User: What is the target, and where does the binder sit?

Advisor: It is a peptidase C39 domain-containing protein, possibly just one domain of it. An 86-residue minibinder lies along one of its strands and reaches nearby loops and helices. Every structure and outcome here is a computed prediction, with no laboratory measurement behind it.

User: Here is the target: MKLDVPLVKQAEDSVDCGLAVVNMITSYHKKNITFAKIKSEIKTDKLGTYNPQLGSYLIKQGFDVEIVTFNPGLFTNQNKGKSKKRLLDHFENLLKTKKVPQAKKVIRYFIKFLKDGGKLTIRIPNEEDIRNEIQNKRPLIAVLTSNFLLGETPKYNFHFNVVTGIDKNFIYANDPLPDRWGGKHKFPISDYFFAIYASGQGPVDNLDNPSLIKIRNKNN

And the starting binder: MRKLTMKDKETGEESVTELPDDATLDDVKAAIDELAKAKGLTVKRVLFEGENEVPAGEGEVTKKTYLINLEYEKDGEPVIYSFLFE

Folding the sequences together gives this model.
């Protein structure tokens, strides 16, 4: 099954992939929001944007948002199934021990996401997560490394695209890259999940790891 | 006529085949199959298929481009080729 999601490309030489995928989601759900407005409301840093930051923005636009994630730098199996209150306590304790400013920044984005009413599920994302959302006509945002999928040597980076479909063998996605590497894509399911699991393993302490962002319009 | 570029991902060697301006994705895939056969390549799996839409001339006219990465076997060894139709 494939969904017809409008393609939005990021600007040349930008870190705007998160902004572009937010715009694909809002466009699919017929919200009248321009890219320029999204860019004015979501602050990017040198590395771009982060999944809880995008989640908080989507909540502000009236969506229910769930992030399914596991990052061994932030979580262990003891964090599975924790309530919102227990996750907030966990993040506050991490702020006391984490020393890298970027790690603290991402933790503060997760705290804000939870306080904004976001749902955070601590586990490894799986194929059922995609099938269930697509079956209900809801595209997802994925956090992944694009270099592996595009036939480059694997390296650590994070990128966003929008999952638009899934069948027996393949996942379909819209990629916001501005050149020939962007567009409407088709990947083997196993390769797509490897790219999700490999994300955030770069040389920078980047805490946006294996993630799917589920976005549900409150009227659906 | 439009260009289909076949690139060996390891060596960087390229060859170009021309296809009609109105070639469909199926036409492109058929040409890819013929090029692979001519080189003794046996397809093993699809690694990537990408469709893009770019300006084709003046005004609002666009064309679809394709980028396809395939894993083959040649002489018992894996090889990867990239195909760009532009």
């Amino acid at each position: 099954m494939k969904l017809d999601v409008p393609l939005v490309k990021q600007a040349e030489d930008s870190v705007d992939c998160g902004l572009a995928v937010v715009n694909m989601i809002t466009s699919y759900h017929k919200k009248n929001i321009t890219f320029a407005k999204i860019k004015s409301e979501i602050k990017t840093d040198k590395l771009g944007t982060y999944n809880p930051q995008l989640g908080s923005y989507l909540i502000k636009q009236g969506f229910d948002v769930e992030i399914v994630t596991f990052n061994p730098g932030l979580f262990t199996n003891q964090n599975k199934g924790k309530s919102k209150k227990r996750l907030l306590d966990h993040f506050e304790n991490l702020l006391k021990t984490k020393k890298v400013p970027q790690a603290k920044k991402v933790i503060r984005y997760f705290i804000k996401f939870l306080k904004d009413g976001g749902k955070l599920t601590i586990r490894i994302p799986n194929e059922e997560d995609i099938r269930n959302e697509i079956q209900n006509k809801r595209p997802l945002i994925a956090v992944l490394t694009s270099n592996f999928l595009l036939g480059e040597t694997p390296k650590y980076n994070f990128h966003f695209n929008v999952v638009t479909g899934i069948d027996k063998n393949f996942i379909y996605a819209n990629d916001p890259l501005p050149d020939r590497w962007g567009g409407k894509h088709k990947f083997p399911i196993s390769d797509y999940f490897f790219a999700i699991y490999a994300s955030g393993q770069g040389p920078v302490d980047n805490l946006d790891n294996p993630s799917l962002i589920k976005i549900r319009n409150k009227n659906n | 006529m439009r260009k289909l570029t076949m690139k060996d991902k390891e060596t960087g060697e390229e060859s170009v085949t021309e296809l009609p301006d109105d070639a469909t994705l199926d036409d492109v895939k058929a040409a890819i199959d013929e090029l692979a056969k001519a080189k003794g390549l046996t397809v093993k799996r699809v690694l990537f298929e990408g469709e893009n839409e770019v300006p084709a001339g003046e005004g609002e006219v666009t064309k679809k481009t394709y980028l396809i990465n395939l894993e083959y076997e040649k002489d018992g060894e894996p090889v990867i080729y990239s195909f760009l139709f532009e």

In the first round, the binder takes leucine in place of Lys9, which salt-bridges to target Glu152, and glutamine in place of Glu51, whose backbone hydrogen-bonds to target Lys184. Does it hold on more tightly?

Advisor: Seemingly not; its predicted grip loosens. Gln51 keeps the backbone bond, while Leu9 only rests against Glu152. Losing the charge pair may be the cost.

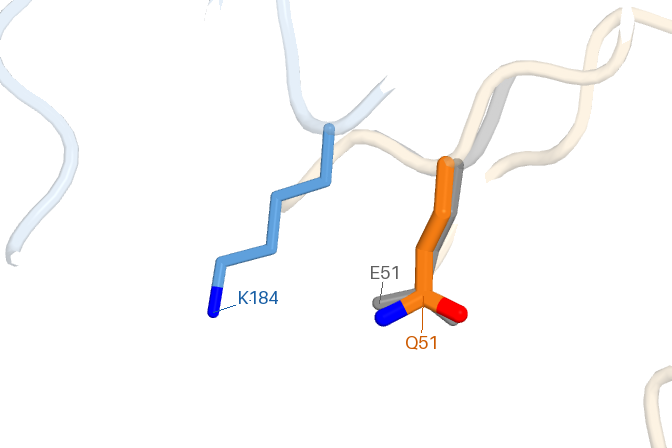
Glutamine in place of Glu51 beside target Lys184, with the old side chain gray, the new one orange and the target blue. These views use one predicted model apiece and draw its polar contacts as dashes; the text counts only contacts that most of the models share.

User: Next come isoleucine in place of Phe48 and tyrosine in place of Asn52, both on the binder's third strand. Phe48 lies against target Leu150, His185 and Phe187; Asn52 hydrogen-bonds to the target's own Lys9 and its Asp179 backbone. How would binding shift?

Advisor: It would likely weaken sharply, and no reliable pose emerges. Isoleucine may underfill the hydrophobic patch, or tyrosine may crowd the polar loop.

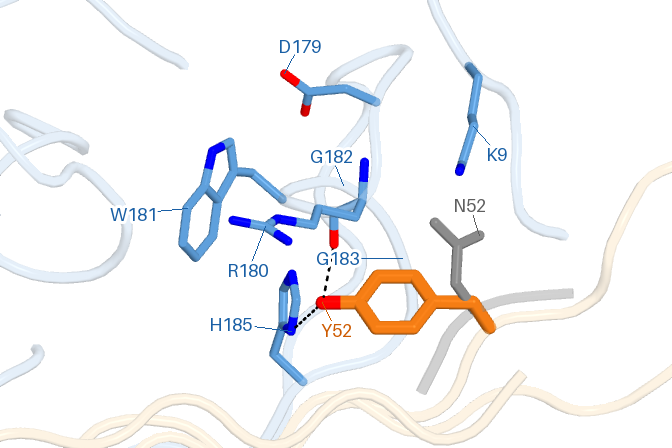
Tyrosine in place of Asn52, with target Lys9 and the Asp179 to Gly183 loop.

User: Does glutamate in place of that same Phe48, with aspartate in place of the backbone-paired Glu51, strengthen the hold?

Advisor: No, predicted binding gets far weaker, and the placement is uncertain. Burying a charge against target Leu150 and Phe187 is probably costly.

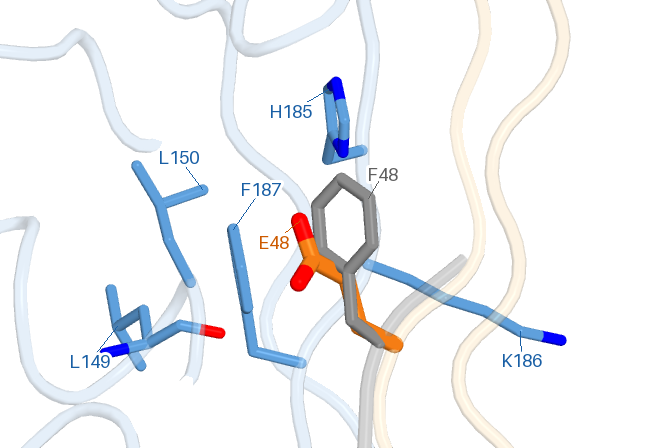
Glutamate in place of Phe48, near target Leu150, His185 and Phe187.

User: Characterise valine in place of Glu53 with lysine in place of Leu84. The old residues just graze target Lys9 and Arg180, respectively.

Advisor: Unfavourable: modelled binding suffers. Val53 gains a backbone hydrogen bond to target Lys9, but Lys84 brings positive charge near Arg180, and repulsion may outweigh the gain.

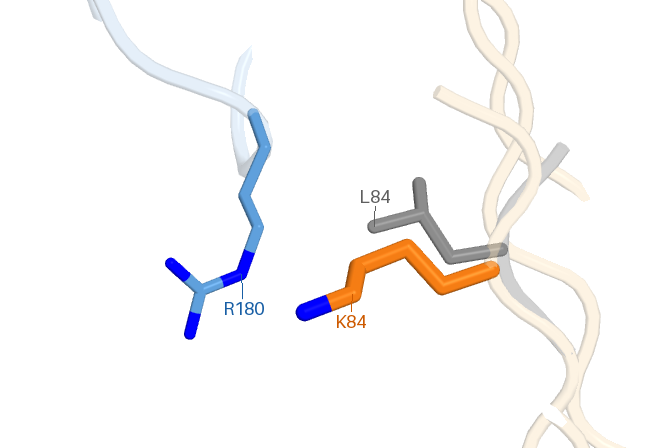
Lysine in place of Leu84, beside target Arg180.

User: Now take glutamine in place of Glu49 and alanine in place of Gly50. Glu49 meets target Lys186 through backbone pairing, packing and a salt bridge; Gly50 brushes target Lys184 and His185. Is binding more or less avid?

Advisor: More avid, by prediction, so this becomes the parent sequence. Gln49 loses only the salt bridge, and Ala50 also brushes target Arg180 and Gly182. Binder Asn52 switches its backbone partner from Asp179 to Arg180, and binder Leu67 now packs against Arg180. Alanine may steady the strand, though neither edit is tested alone.

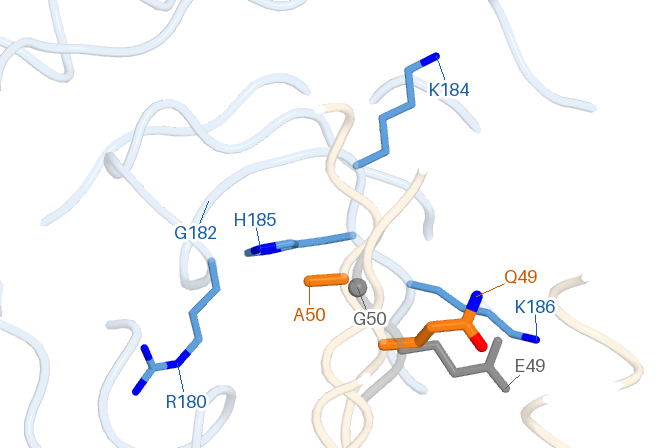
Glutamine in place of Glu49 and alanine in place of Gly50, with target Arg180, Lys184, His185 and Lys186.

User: In this parent, Asn52 bonds to target Lys9 and the Arg180 and Gly182 backbone, and Leu84 leans on Arg180. True or false: histidine in place of Asn52, with methionine in place of Leu84, costs binding.

Advisor: True, much of the predicted binding is lost, with no dependable pose. Methionine resembles leucine, so suspicion falls on histidine, whose ring may not reproduce the amide's bonds.

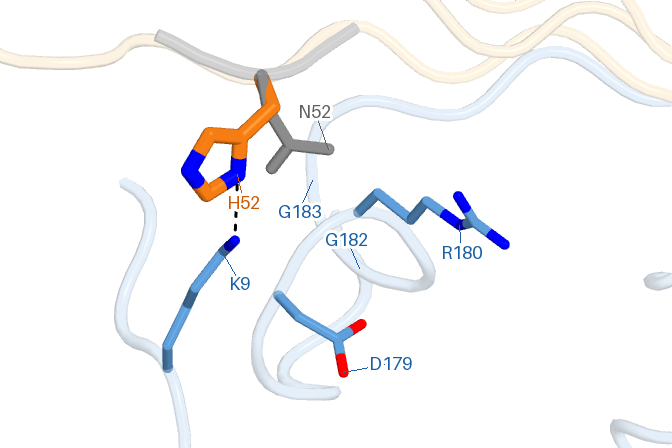
Histidine in place of Asn52, near target Lys9, Arg180 and Gly182.

User: Binder Lys9 now touches the target's Gly151 backbone as well as Glu152. With leucine in place of Lys9 and methionine in place of the loop-bonded Asn52, is the grip tighter?

Advisor: Seemingly not; it loosens greatly, and the prediction cannot settle on a pose. Both edits remove polar side chains. Leu9 does less harm in the first round, which suggests Met52 adds to the damage.

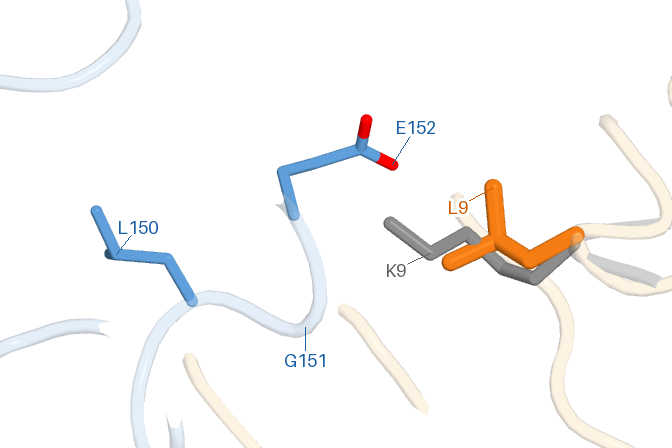
Leucine in place of binder Lys9, laid onto the earlier design's pose beside target Leu150, Gly151 and Glu152.

User: How would binding shift with glutamate in place of Gln49, which pairs with target Lys186, and phenylalanine in place of Leu84, against target Arg180?

Advisor: It would probably strengthen, and both edits join Ala50 in the parent sequence. Glu49 restores the salt bridge to Lys186, and Phe84 packs against Arg180. An aromatic face suits arginine's flat, charged tip, so either edit could help.

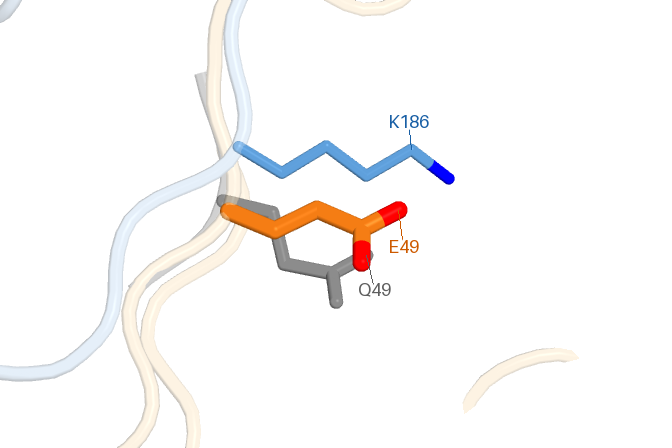
Glutamate in place of Gln49, beside target Lys186.

User: Arg45 salt-bridges to target Asp191, and Phe48 now nestles against target Leu150, Trp181 and Phe187. Does lysine in place of Arg45, with serine in place of Phe48, strengthen the hold?

Advisor: No, computed binding gets much weaker, without a trustworthy pose. Lysine keeps the charge, so the likelier cause is small, polar serine leaving the hydrophobic patch uncovered.

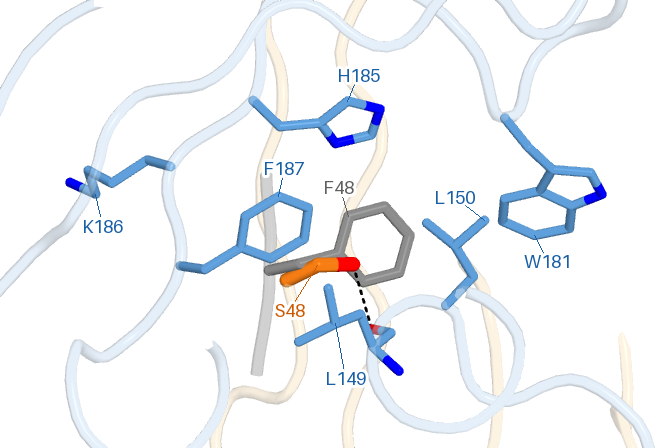
Serine in place of Phe48, near target Leu150, Trp181 and Phe187.

User: Characterise aspartate in place of Glu51 with serine in place of Asn52, the residues bonded to target Lys184 and the loop before it.

Advisor: Strongly unfavourable: predicted binding suffers. Yet Asp51 keeps its backbone bond, Ser52 reaches target Lys9, Asp179 and Gly182, and binder Glu53 gains a bond to that lysine. The bond to Arg180 goes, but the contacts hardly explain so large a drop.

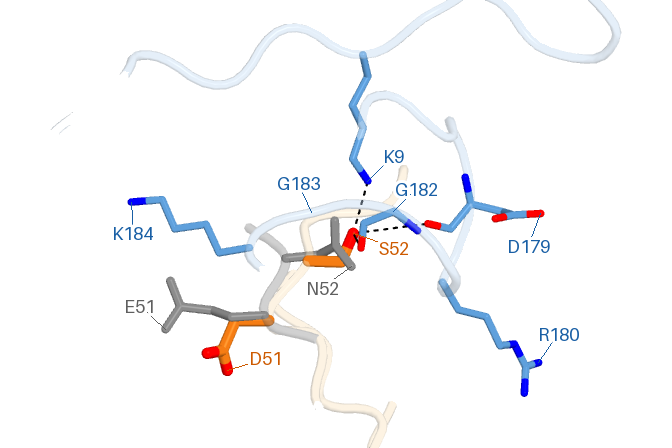
Serine in place of Asn52 and aspartate in place of Glu51, with target Lys9, Asp179, Gly182 and Lys184.

User: At those same contacts, is binding more or less avid with tyrosine in place of Glu51 and threonine in place of Asn52?

Advisor: Far less avid in the prediction, with no convincing placement. Branched threonine may fit the loop poorly, and tyrosine removes a negative charge near target Lys184.

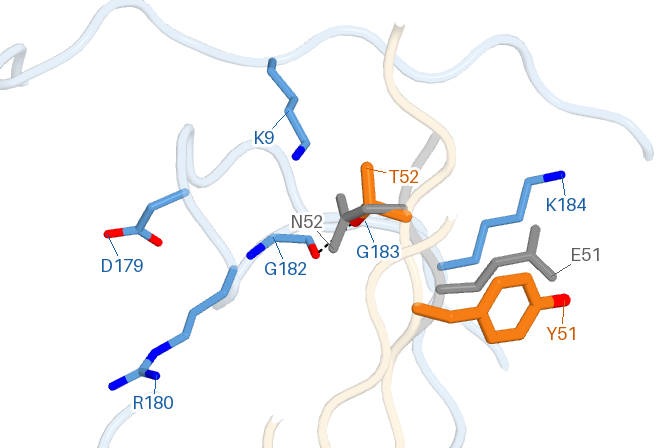
Threonine in place of Asn52 and tyrosine in place of Glu51, with target Lys9, Arg180 and Lys184.

User: True or false: phenylalanine in place of Arg45, the partner of target Asp191, and lysine in place of the loop-bonded Asn52 would cost binding.

Advisor: True, predicted binding falls steeply and the pose is unresolved. Phenylalanine cannot form the salt bridge, and lysine would probably be repelled by target Lys9 and Arg180.

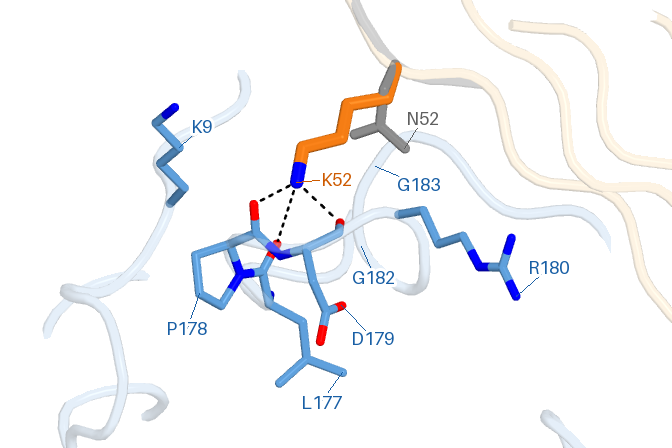
Lysine in place of Asn52, near target Lys9, Asp179 and Arg180.

User: Glu49 and Glu51 pair with target Lys186 and Lys184. Does lysine in place of Glu49, with leucine in place of Glu51, hold more tightly?

Advisor: Seemingly not; the modelled grip loosens drastically, leaving no clear pose. Neutral glutamine is tolerated at 49, so a positive charge facing the target's lysines is a plausible problem.

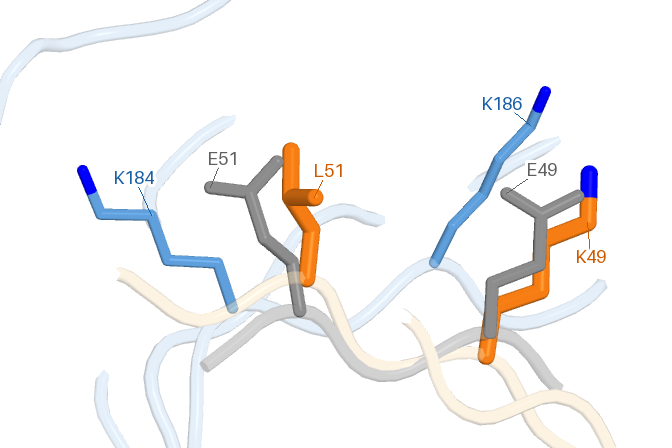
Lysine in place of Glu49 and leucine in place of Glu51, opposite target Lys184 and Lys186.

User: Ala50 lightly touches the target around Gly182 and His185, and Phe84 rests on target Arg180. How would binding shift with leucine in place of Ala50 and glutamate in place of Phe84?

Advisor: It would probably not shift, so the parent sequence stays. Leu50 packs against target Leu150, Trp181 and His185, and Glu84 salt-bridges to Arg180. However, binder Phe48 loses Trp181 and binder Asn69 loses its bond to Leu150, so gains and losses may cancel.

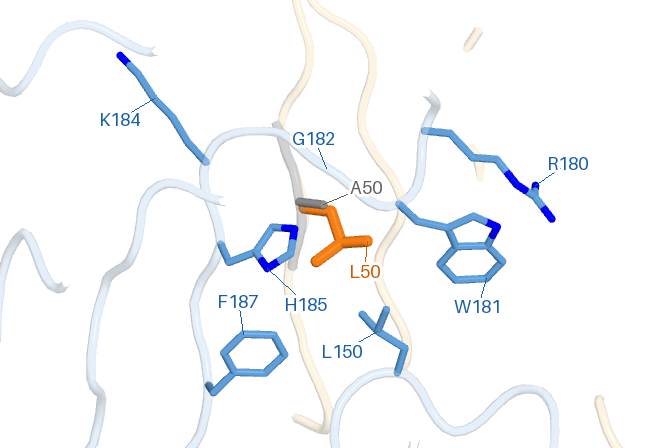
Leucine in place of Ala50, among target Leu150, Trp181 and His185.

User: Does serine in place of Val46, which contacts target Phe170, strengthen the hold when combined with aspartate in place of Glu51, opposite target Lys184?

Advisor: No, predicted binding gets weaker. Ser46 only skims Phe170 and Pro188, Asp51 keeps its backbone bond, and binder Asn52 and Leu67 both lose Arg180. Reduced hydrophobic contact may contribute. The milder drop here also hints that Ser52 matters in the earlier Asp51 pairing.

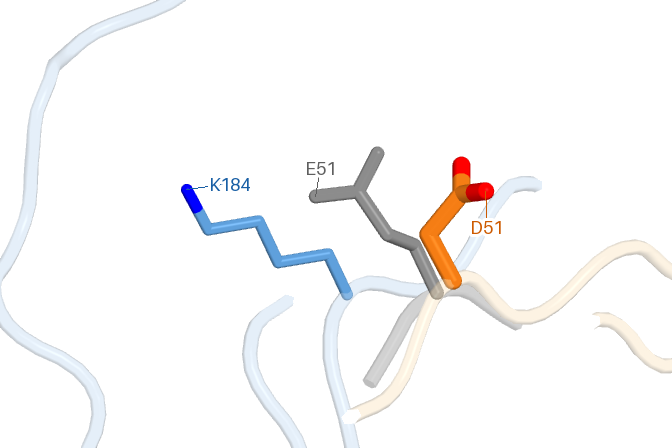
Aspartate in place of Glu51, beside target Lys184.

User: Characterise phenylalanine in place of Val46, against target Phe170, with serine in place of Asn69, which hydrogen-bonds to the target's Leu150 backbone.

Advisor: Favourable: predicted binding improves, and both edits enter the parent sequence. Phe46 spreads across target Phe170, Lys186 and Pro188. Ser69 makes no lasting contact and binder Glu49 loses its salt bridge, so the broader packing is the likely, though unisolated, benefit.

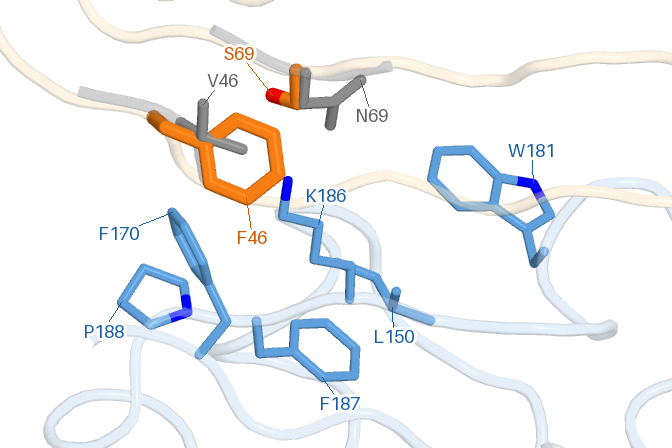
Phenylalanine in place of Val46 and serine in place of Asn69, with target Leu150, Phe170, Lys186 and Pro188.

User: Leu47 grazes target Lys186, Phe187, Pro188 and Asp191, while Leu67 sits against target Arg180 and Trp181. Is binding more or less avid with tryptophan in place of Leu47 and glutamate in place of Leu67?

Advisor: Much less avid, as modelled, and no credible pose appears. Tryptophan may be too bulky, or glutamate may spoil the hydrophobic contact with Trp181.

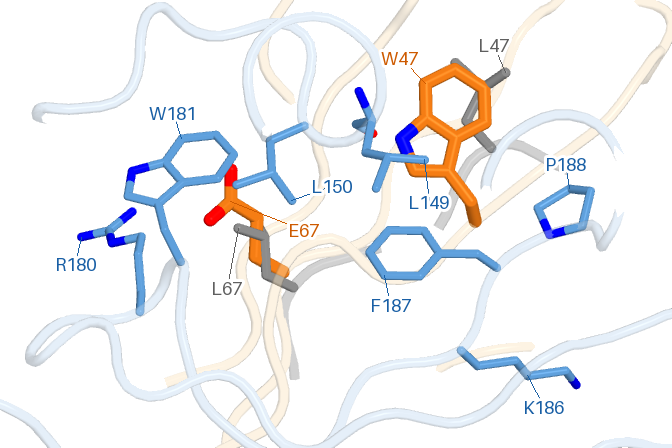
Tryptophan in place of Leu47 and glutamate in place of Leu67, laid onto the earlier design's pose near target Arg180, Trp181 and Phe187.

User: Which design comes out best?

Advisor: The one carrying Phe46, Ala50, Ser69 and Phe84. It is predicted to bind far better than the start, with a confidently modelled interface.

Its sequence is: MRKLTMKDKETGEESVTELPDDATLDDVKAAIDELAKAKGLTVKRFLFEAENEVPAGEGEVTKKTYLISLEYEKDGEPVIYSFFFE

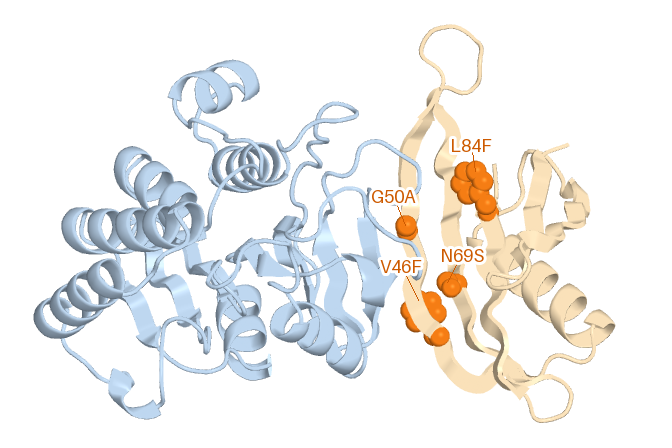
The whole final complex, with the target pale blue, the binder pale orange and side chains that differ from the start as orange spheres.

User: So what does this target want from a binder?

Advisor: The predictions favor a strand that pairs with target Lys184 and Lys186 through the backbone of binder positions 51 and 49. Glutamate suits both, and glutamine also serves at 49. Binder Phe46 covers target Phe170 and Pro188, while Phe48 covers Leu150, Trp181 and Phe187, with a small alanine nearby at 50.

At binder position 52 they favor asparagine, bonded to target Lys9 and the loop backbone; every variant replacing it or Phe48 fares far worse, though always alongside another edit. Around the edges, binder Lys9 and Arg45 meet target Glu152 and Asp191, and binder Leu67 and Phe84 rest on Arg180.

They disfavor positive charge at binder positions 49, 52 and 84, and small polar or charged residues at the hydrophobic positions 46, 48 and 67.